Client: The target is a PadR family transcriptional regulator from Eubacteriales: MKKELSKTSANKNIQNFEAQFKKSTTQLLVLHFLSKEEMYAYDIIRKTLELSNNVYKMPLLYNILNRLEEDNYIMQSRREVSKTNRVRVYYKITSNGLQYLLDLKHCYMQLSESVNNILFGEDSTT

The starting antibody Fv is: VH: QVHLEESGGGLVKPGGSLRLSCVASGFTSSSNSSSWIRQAPGKGLEWLSYISGSGFFTSNADSMKGRFTISRDNARSSLYLQVHSLRVEDTAVYYCAREDVSKSNPDELSEHWGQGTLVTVSS VL: QSALTQPPSASGTPGQRVTISCSGSSSNKFIEFFHWYQQLPGTAPKLLIYSEDYRPSGVPDRFSGSRSGTSASLAISGLRSEDEADYYCAAEDLKKQLRVFGTGTKVTVL

Here is the predicted structure of the unmutated complex.
Amino acid sequence: MKKELSKTSANKNIQNFEAQFKKSTTQLLVLHFLSKEEMYAYDIIRKTLELSNNVYKMPLLYNILNRLEEDNYIMQSRREVSKTNRVRVYYKITSNGLQYLLDLKHCYMQLSESVNNILFGEDSTT
Amino acid sequence: QVHLEESGGGLVKPGGSLRLSCVASGFTSSSNSSSWIRQAPGKGLEWLSYISGSGFFTSNADSMKGRFTISRDNARSSLYLQVHSLRVEDTAVYYCAREDVSKSNPDELSEHWGQGTLVTVSS
Amino acid sequence: QSALTQPPSASGTPGQRVTISCSGSSSNKFIEFFHWYQQLPGTAPKLLIYSEDYRPSGVPDRFSGSRSGTSASLAISGLRSEDEADYYCAAEDLKKQLRVFGTGTKVTVL
Repeated sequence: MKKELSKTSANKNIQNFEAQFKKSTTQLLVLHFLSKEEMYAYDIIRKTLELSNNVYKMPLLYNILNRLEEDNYIMQSRREVSKTNRVRVYYKITSNGLQYLLDLKHCYMQLSESVNNILFGEDSTT
Repeated sequence: QVHLEESGGGLVKPGGSLRLSCVASGFTSSSNSSSWIRQAPGKGLEWLSYISGSGFFTSNADSMKGRFTISRDNARSSLYLQVHSLRVEDTAVYYCAREDVSKSNPDELSEHWGQGTLVTVSS
Repeated sequence: QSALTQPPSASGTPGQRVTISCSGSSSNKFIEFFHWYQQLPGTAPKLLIYSEDYRPSGVPDRFSGSRSGTSASLAISGLRSEDEADYYCAAEDLKKQLRVFGTGTKVTVL
């Protein structure tokens, strides 16, 4: 009982860490894909799954798209009707969005290199 | 009516220091990203330093690491480049550049440059 | 050594199309968002193309940009005498966390 509860608590803590990391990086990935071409939501989900080996599933993608549109980083570019009679809304990145994406990529590189240096860097005492 | 004015250049001895300034006017936002660029006489362009609109993120070229510090004062619409340990090869025209992104038309972007300030490093 | 290589010169007659290449190393996957700058004699550079193919307001539509892999290209259609200038590609180097310039191309109108 106690050992099983302790293992379950550790799994929940790791899942929380993973969720926060994904939440903080998801808009970076969305803007990156939209910087390459116009896409509708399913395209973004599918490419993210494929390129992340199913690690990024993007359950909050529509919330992210709405926020990015409210901030003028993306805009709707066109609409089409799918084979299943659903409306597809395509998004494109704006010039504001491109500048924001550049800043996000620079920030990500700086933070990730800093964390890696702490975790895996050479011992400065040698 | 957008304008960038660099200042603080001049003649300086090797090992000396300078503080370059760039004052912006006519911009719709005080928090646009800004940069310093230089061009040695008869040479190409070199991007030296970048600062984000908030000032949180900065980056410097490898050749300038440890010698150059970019900073900004948004209340004064000013951008600075503090330069230490100057070398003869630092002789160049120094430009500031600033993005201007429209809040009302997010698909509009422009980048404005000043006229440059000459730094000459010579004994 | 510059990460972005351009031909040192290009030329054409009025009305011709001139293209300028900008070659990055195929081994450097951290180069993104190619830009182009025009520098008229005695003046500061001017942003011509942003992020491969965006044309800022006020830039004539006879200027166009494109990207293929680690390389980019600027095309000037309907070449005019006022297009005689130095042209620089630039790109974001995500590893250096800074924009980097190409070697520059002098365009001469004959």

Where do they meet?

Consultant: Mainly along the target's helix from S95 to E113, which mixes hydrophobic and polar residues, and at nearby N72, K92 and T94. All structures and outcomes here are computed predictions, not measurements. Numbering is sequential along each chain; binder residues carry VH or VL, and the rest are the target's. Each variant builds on the best design so far, the template.

Client: What about VL F to I at position 30, with VL S to G at position 51?

Consultant: That variant is a poorer predicted binder. VL F30 rests against M109 and VL S51 against L98, but the variant cannot be placed reliably. Smaller side chains may lose that packing, though neither mutation can be blamed alone.

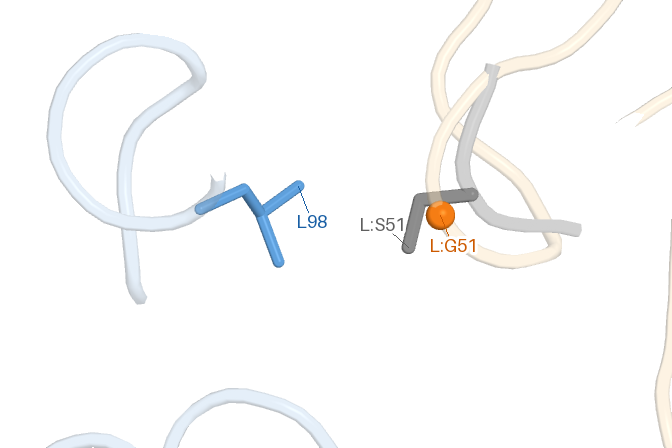
VL S to G at position 51 near target L98, with the old side chain gray, the new orange and the target's residues blue. The close-ups each come from a single predicted structure, whose polar contacts are dashed; the discussion ignores those that don't recur across predictions.

Client: And VL F to W at position 33?

Consultant: It ranks about level, so the template stays. The larger ring keeps L101 and trades K105 for L98 and L102. Packing lost elsewhere, by VH E99 and VL S51, may offset any gain.

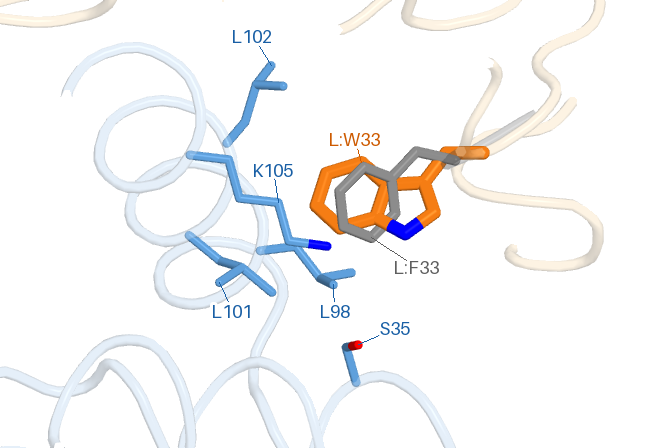
VL F to W at position 33, with target L98, L101, L102 and K105.

Client: What does VL Y to F at position 50 do?

Consultant: The modelled interface improves greatly, and this becomes the template. The framework tyrosine touches L98 and hydrogen-bonds to Q99; phenylalanine lies against L98, Q99 and L102. Dropping the hydroxyl probably suits this leucine-rich patch, even though VH D107 loses its salt bridge to K92.

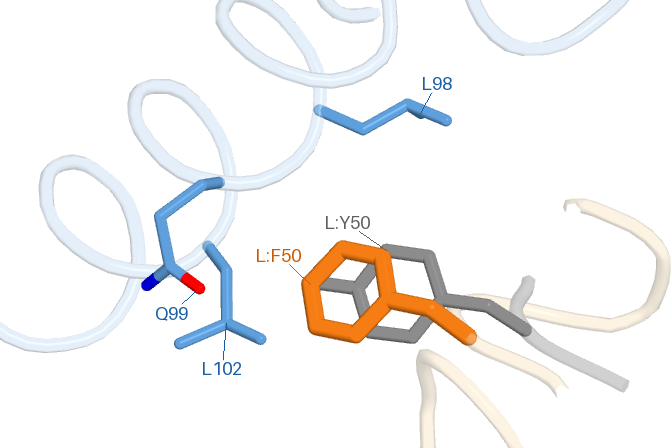
VL Y to F at position 50, with target L98, Q99 and L102.

Client: How about VL Q to K at position 97?

Consultant: It is predicted to be harmless but no help, and is not kept. A hydrogen bond to E113 becomes a salt bridge, and packing extends from Q110 to M109. Water may compete for the charges, leaving little net benefit.

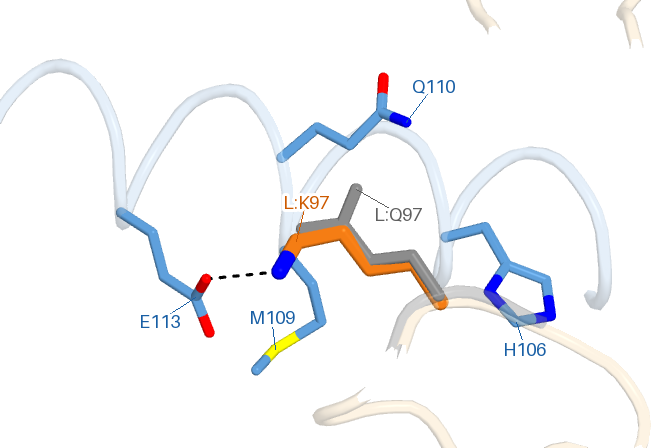
VL Q to K at position 97, with target M109, Q110 and E113.

Client: And VL E to R at position 32?

Consultant: This ranks far lower. The glutamate forms a salt bridge with K105, whereas arginine yields no dependable bound arrangement. Reversing the charge plausibly turns attraction into repulsion.

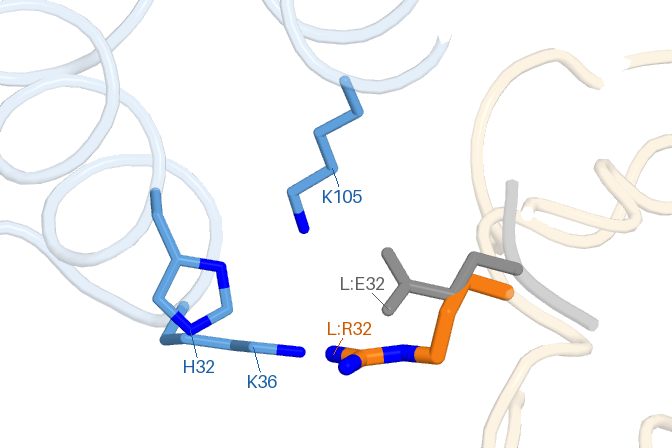
VL E to R at position 32, with target H32, K36 and K105.

Client: What about VH S to P at position 33, plus VL L to F at position 94?

Consultant: The ranking hardly moves, so neither is kept. The serine has no consistent partner, and proline only grazes D103. VL F94 meets K105 and H106, as leucine does. Elsewhere, polar gains, including the K92 salt bridge, may balance lost packing against L98 and K105.

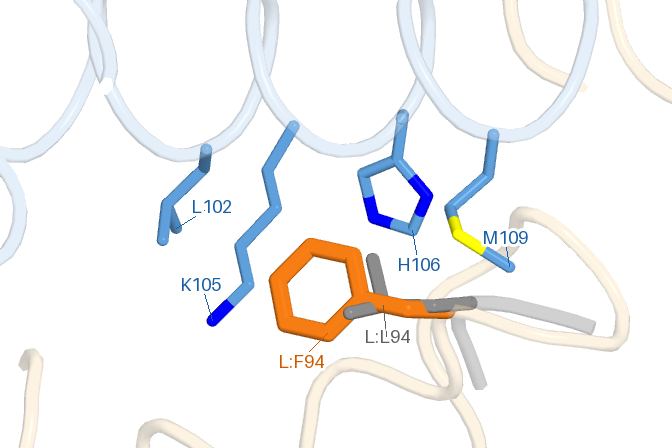
VL L to F at position 94, with target K105 and H106.

Client: Suppose VL Y to R at position 54 accompanies VL Q to K at position 97?

Consultant: The pair is predicted to be neutral, leaving the template unchanged. VL Y54 leans on S95; arginine hydrogen-bonds to S95 and the I93 backbone, and touches L98. VL K97 again pairs with E113. Other contacts come and go, and the added bonds bring no overall advantage.

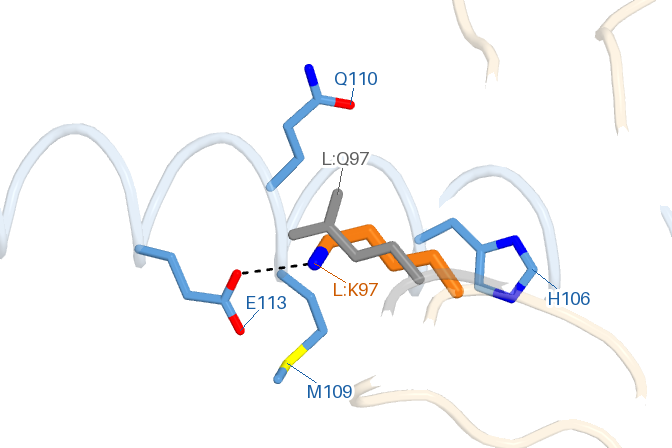
VL Q to K at position 97, with target H106, M109, Q110 and E113.

Client: What happens with VL F to Y at position 33?

Consultant: The modelled interface deteriorates. Phenylalanine sits against L101, L102 and K105. Tyrosine hydrogen-bonds to S35 and K105 and contacts L98 and L102, but leaves L101. Satisfying the hydroxyl may draw the ring off that leucine, which the tolerated tryptophan retains.

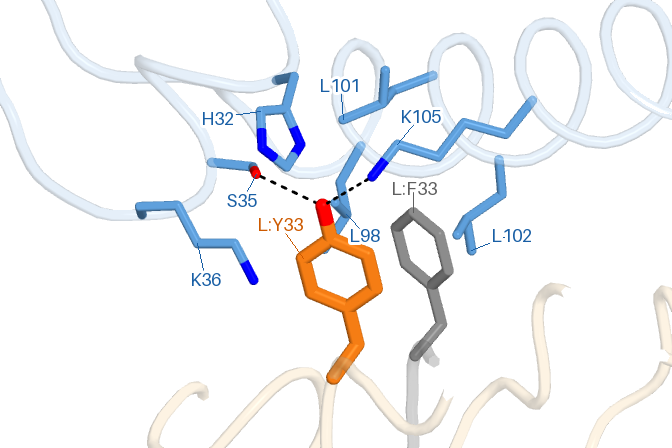
VL F to Y at position 33, with target S35, L98, L101, L102 and K105.

Client: And VH K to P at position 103?

Consultant: It is an equally good predicted binder, and the template stands. Both residues hydrogen-bond to N72 through their backbone, so the side chain probably matters little.

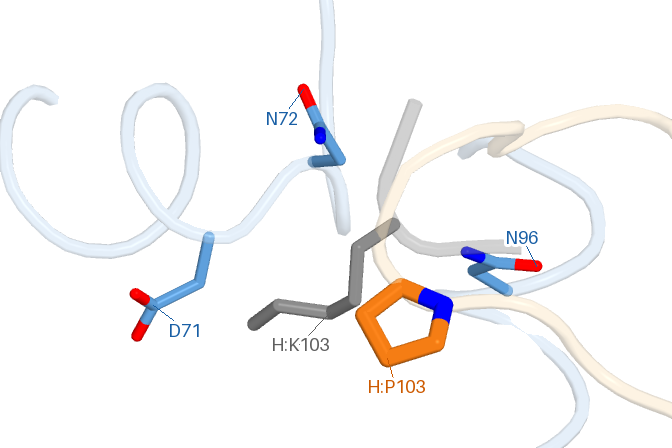
VH K to P at position 103, with target D71, N72 and N96.

Client: What of VH E to R at position 99, with VH E to D at position 108?

Consultant: Together they are predicted to be helpful, and both enter the template. VH R99 keeps the hydrogen bond and packing with Q99 while removing a negative charge near D103. VH E108 only brushes S95, whereas VH D108 bonds to it through its backbone. VH Y50 also gains a hydrogen bond to Q99, and the K92 salt bridge returns. Relieved repulsion is a plausible cause, but the two mutations are not separated.

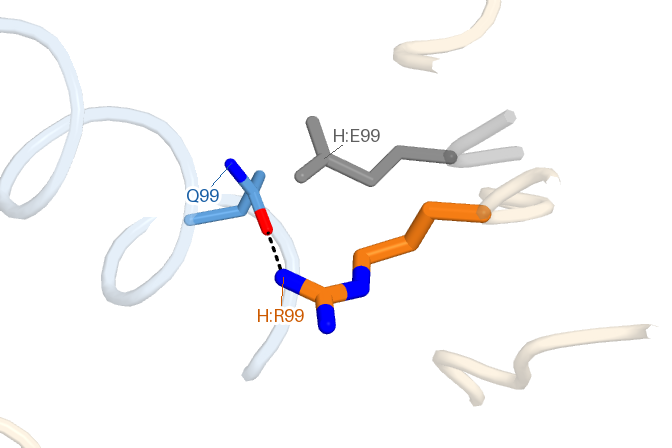
VH E to R at position 99, with target Q99.

Client: How about VL S to A at position 51, with VL R to S at position 99?

Consultant: This variant ranks higher and becomes the template. Alanine touches L98 as serine does, and may suit that nonpolar neighbour better. VL R99 scarcely reaches L102, and VL S99 has no lasting target contact. VH V101 gains packing against Q99, and VH K103 regains a backbone bond to N72. Either mutation, or both, could be responsible.

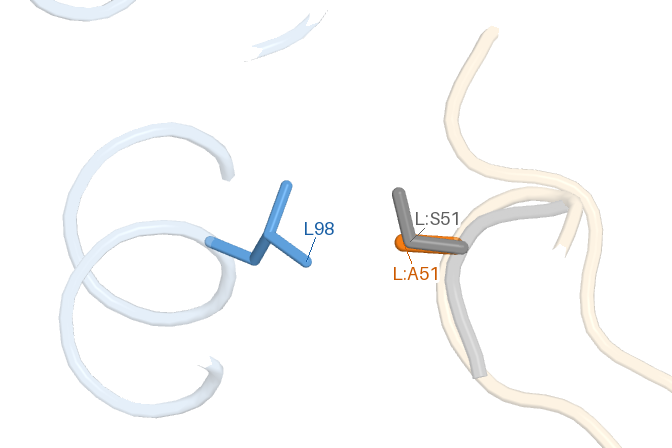
VL S to A at position 51, with target L98.

Client: And VH R to M at position 99, alongside VL L to F at position 94?

Consultant: The combination is predicted to be harmful. Methionine touches Q99 without arginine's hydrogen bond, while VL F94 keeps leucine's partners, K105 and H106. The missing bond is a possible cause.

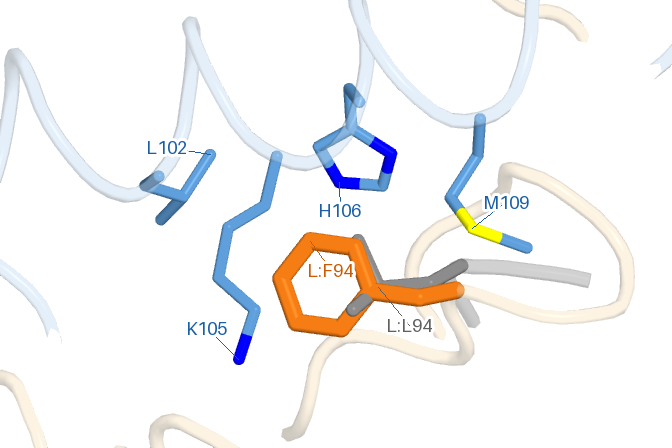
VL L to F at position 94, with target L102, K105, H106 and M109.

Client: What about VH R to M at position 99 alone?

Consultant: It is a far poorer predicted binder. The hydrogen bond to Q99 again gives way to packing, and VH Y50 loses its own bond to Q99, suggesting that this spot needs a polar partner. VL F94 seems to soften the damage in the paired variant, though its own contacts do not explain how.

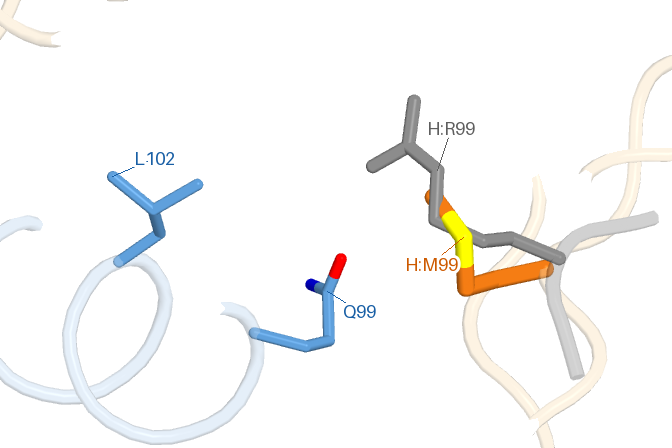
VH R to M at position 99, with target Q99 and L102.

Client: And VL F to Y at position 30?

Consultant: The modelled interface holds steady, and the template is retained. Either ring rests on M109, and the hydroxyl finds no new partner.

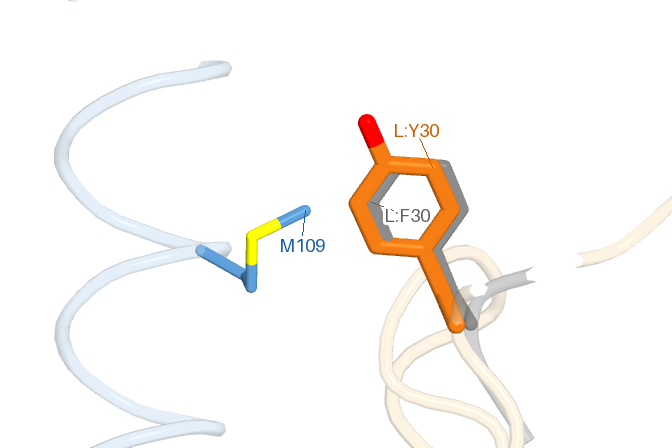
VL F to Y at position 30, with target M109.

Client: Which design is best overall?

Consultant: The current template: VH: QVHLEESGGGLVKPGGSLRLSCVASGFTSSSNSSSWIRQAPGKGLEWLSYISGSGFFTSNADSMKGRFTISRDNARSSLYLQVHSLRVEDTAVYYCARRDVSKSNPDDLSEHWGQGTLVTVSS VL: QSALTQPPSASGTPGQRVTISCSGSSSNKFIEFFHWYQQLPGTAPKLLIFAEDYRPSGVPDRFSGSRSGTSASLAISGLRSEDEADYYCAAEDLKKQLSVFGTGTKVTVL

It carries VH E to R at position 99 and E to D at position 108, plus VL Y to F at position 50, S to A at position 51 and R to S at position 99. It ranks far higher than the start, with a confidently predicted interface.

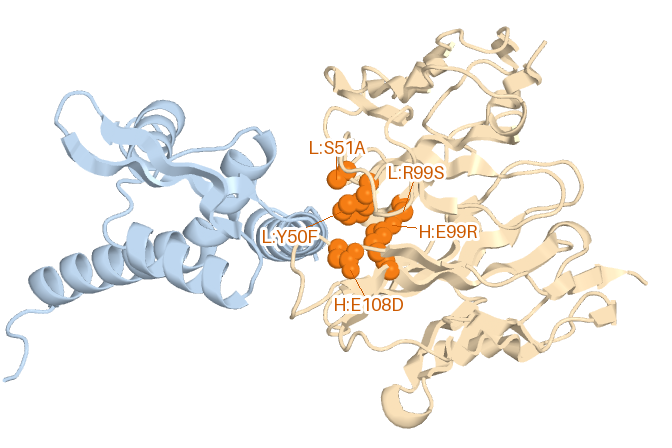
The final complex, with the target pale blue, the binder pale orange and side chains that differ from the start as orange spheres.

Client: What does this target want from a binder?

Consultant: The predictions favor nonpolar rings at VL positions 33 and 50, covering L98, L101 and L102, with VL A51 alongside and an aromatic at VL position 30 against M109. Around that patch they favor matched polar groups: VL E32 facing K105, VH R99 bonding to Q99, and VH Y50 reaching Q99 and D103. The third VH loop holds N72, S95 and N96 largely through backbone bonds, while VH D107 pairs with K92. VH position 103 and VL position 97 tolerate the mutations tried.

They disfavor a ring hydroxyl at VL position 33 or 50, arginine at VL position 32, methionine at VH position 99, and shrinking VL positions 30 and 51 together. An extra hydrogen bond or salt bridge does not by itself make a better predicted binder.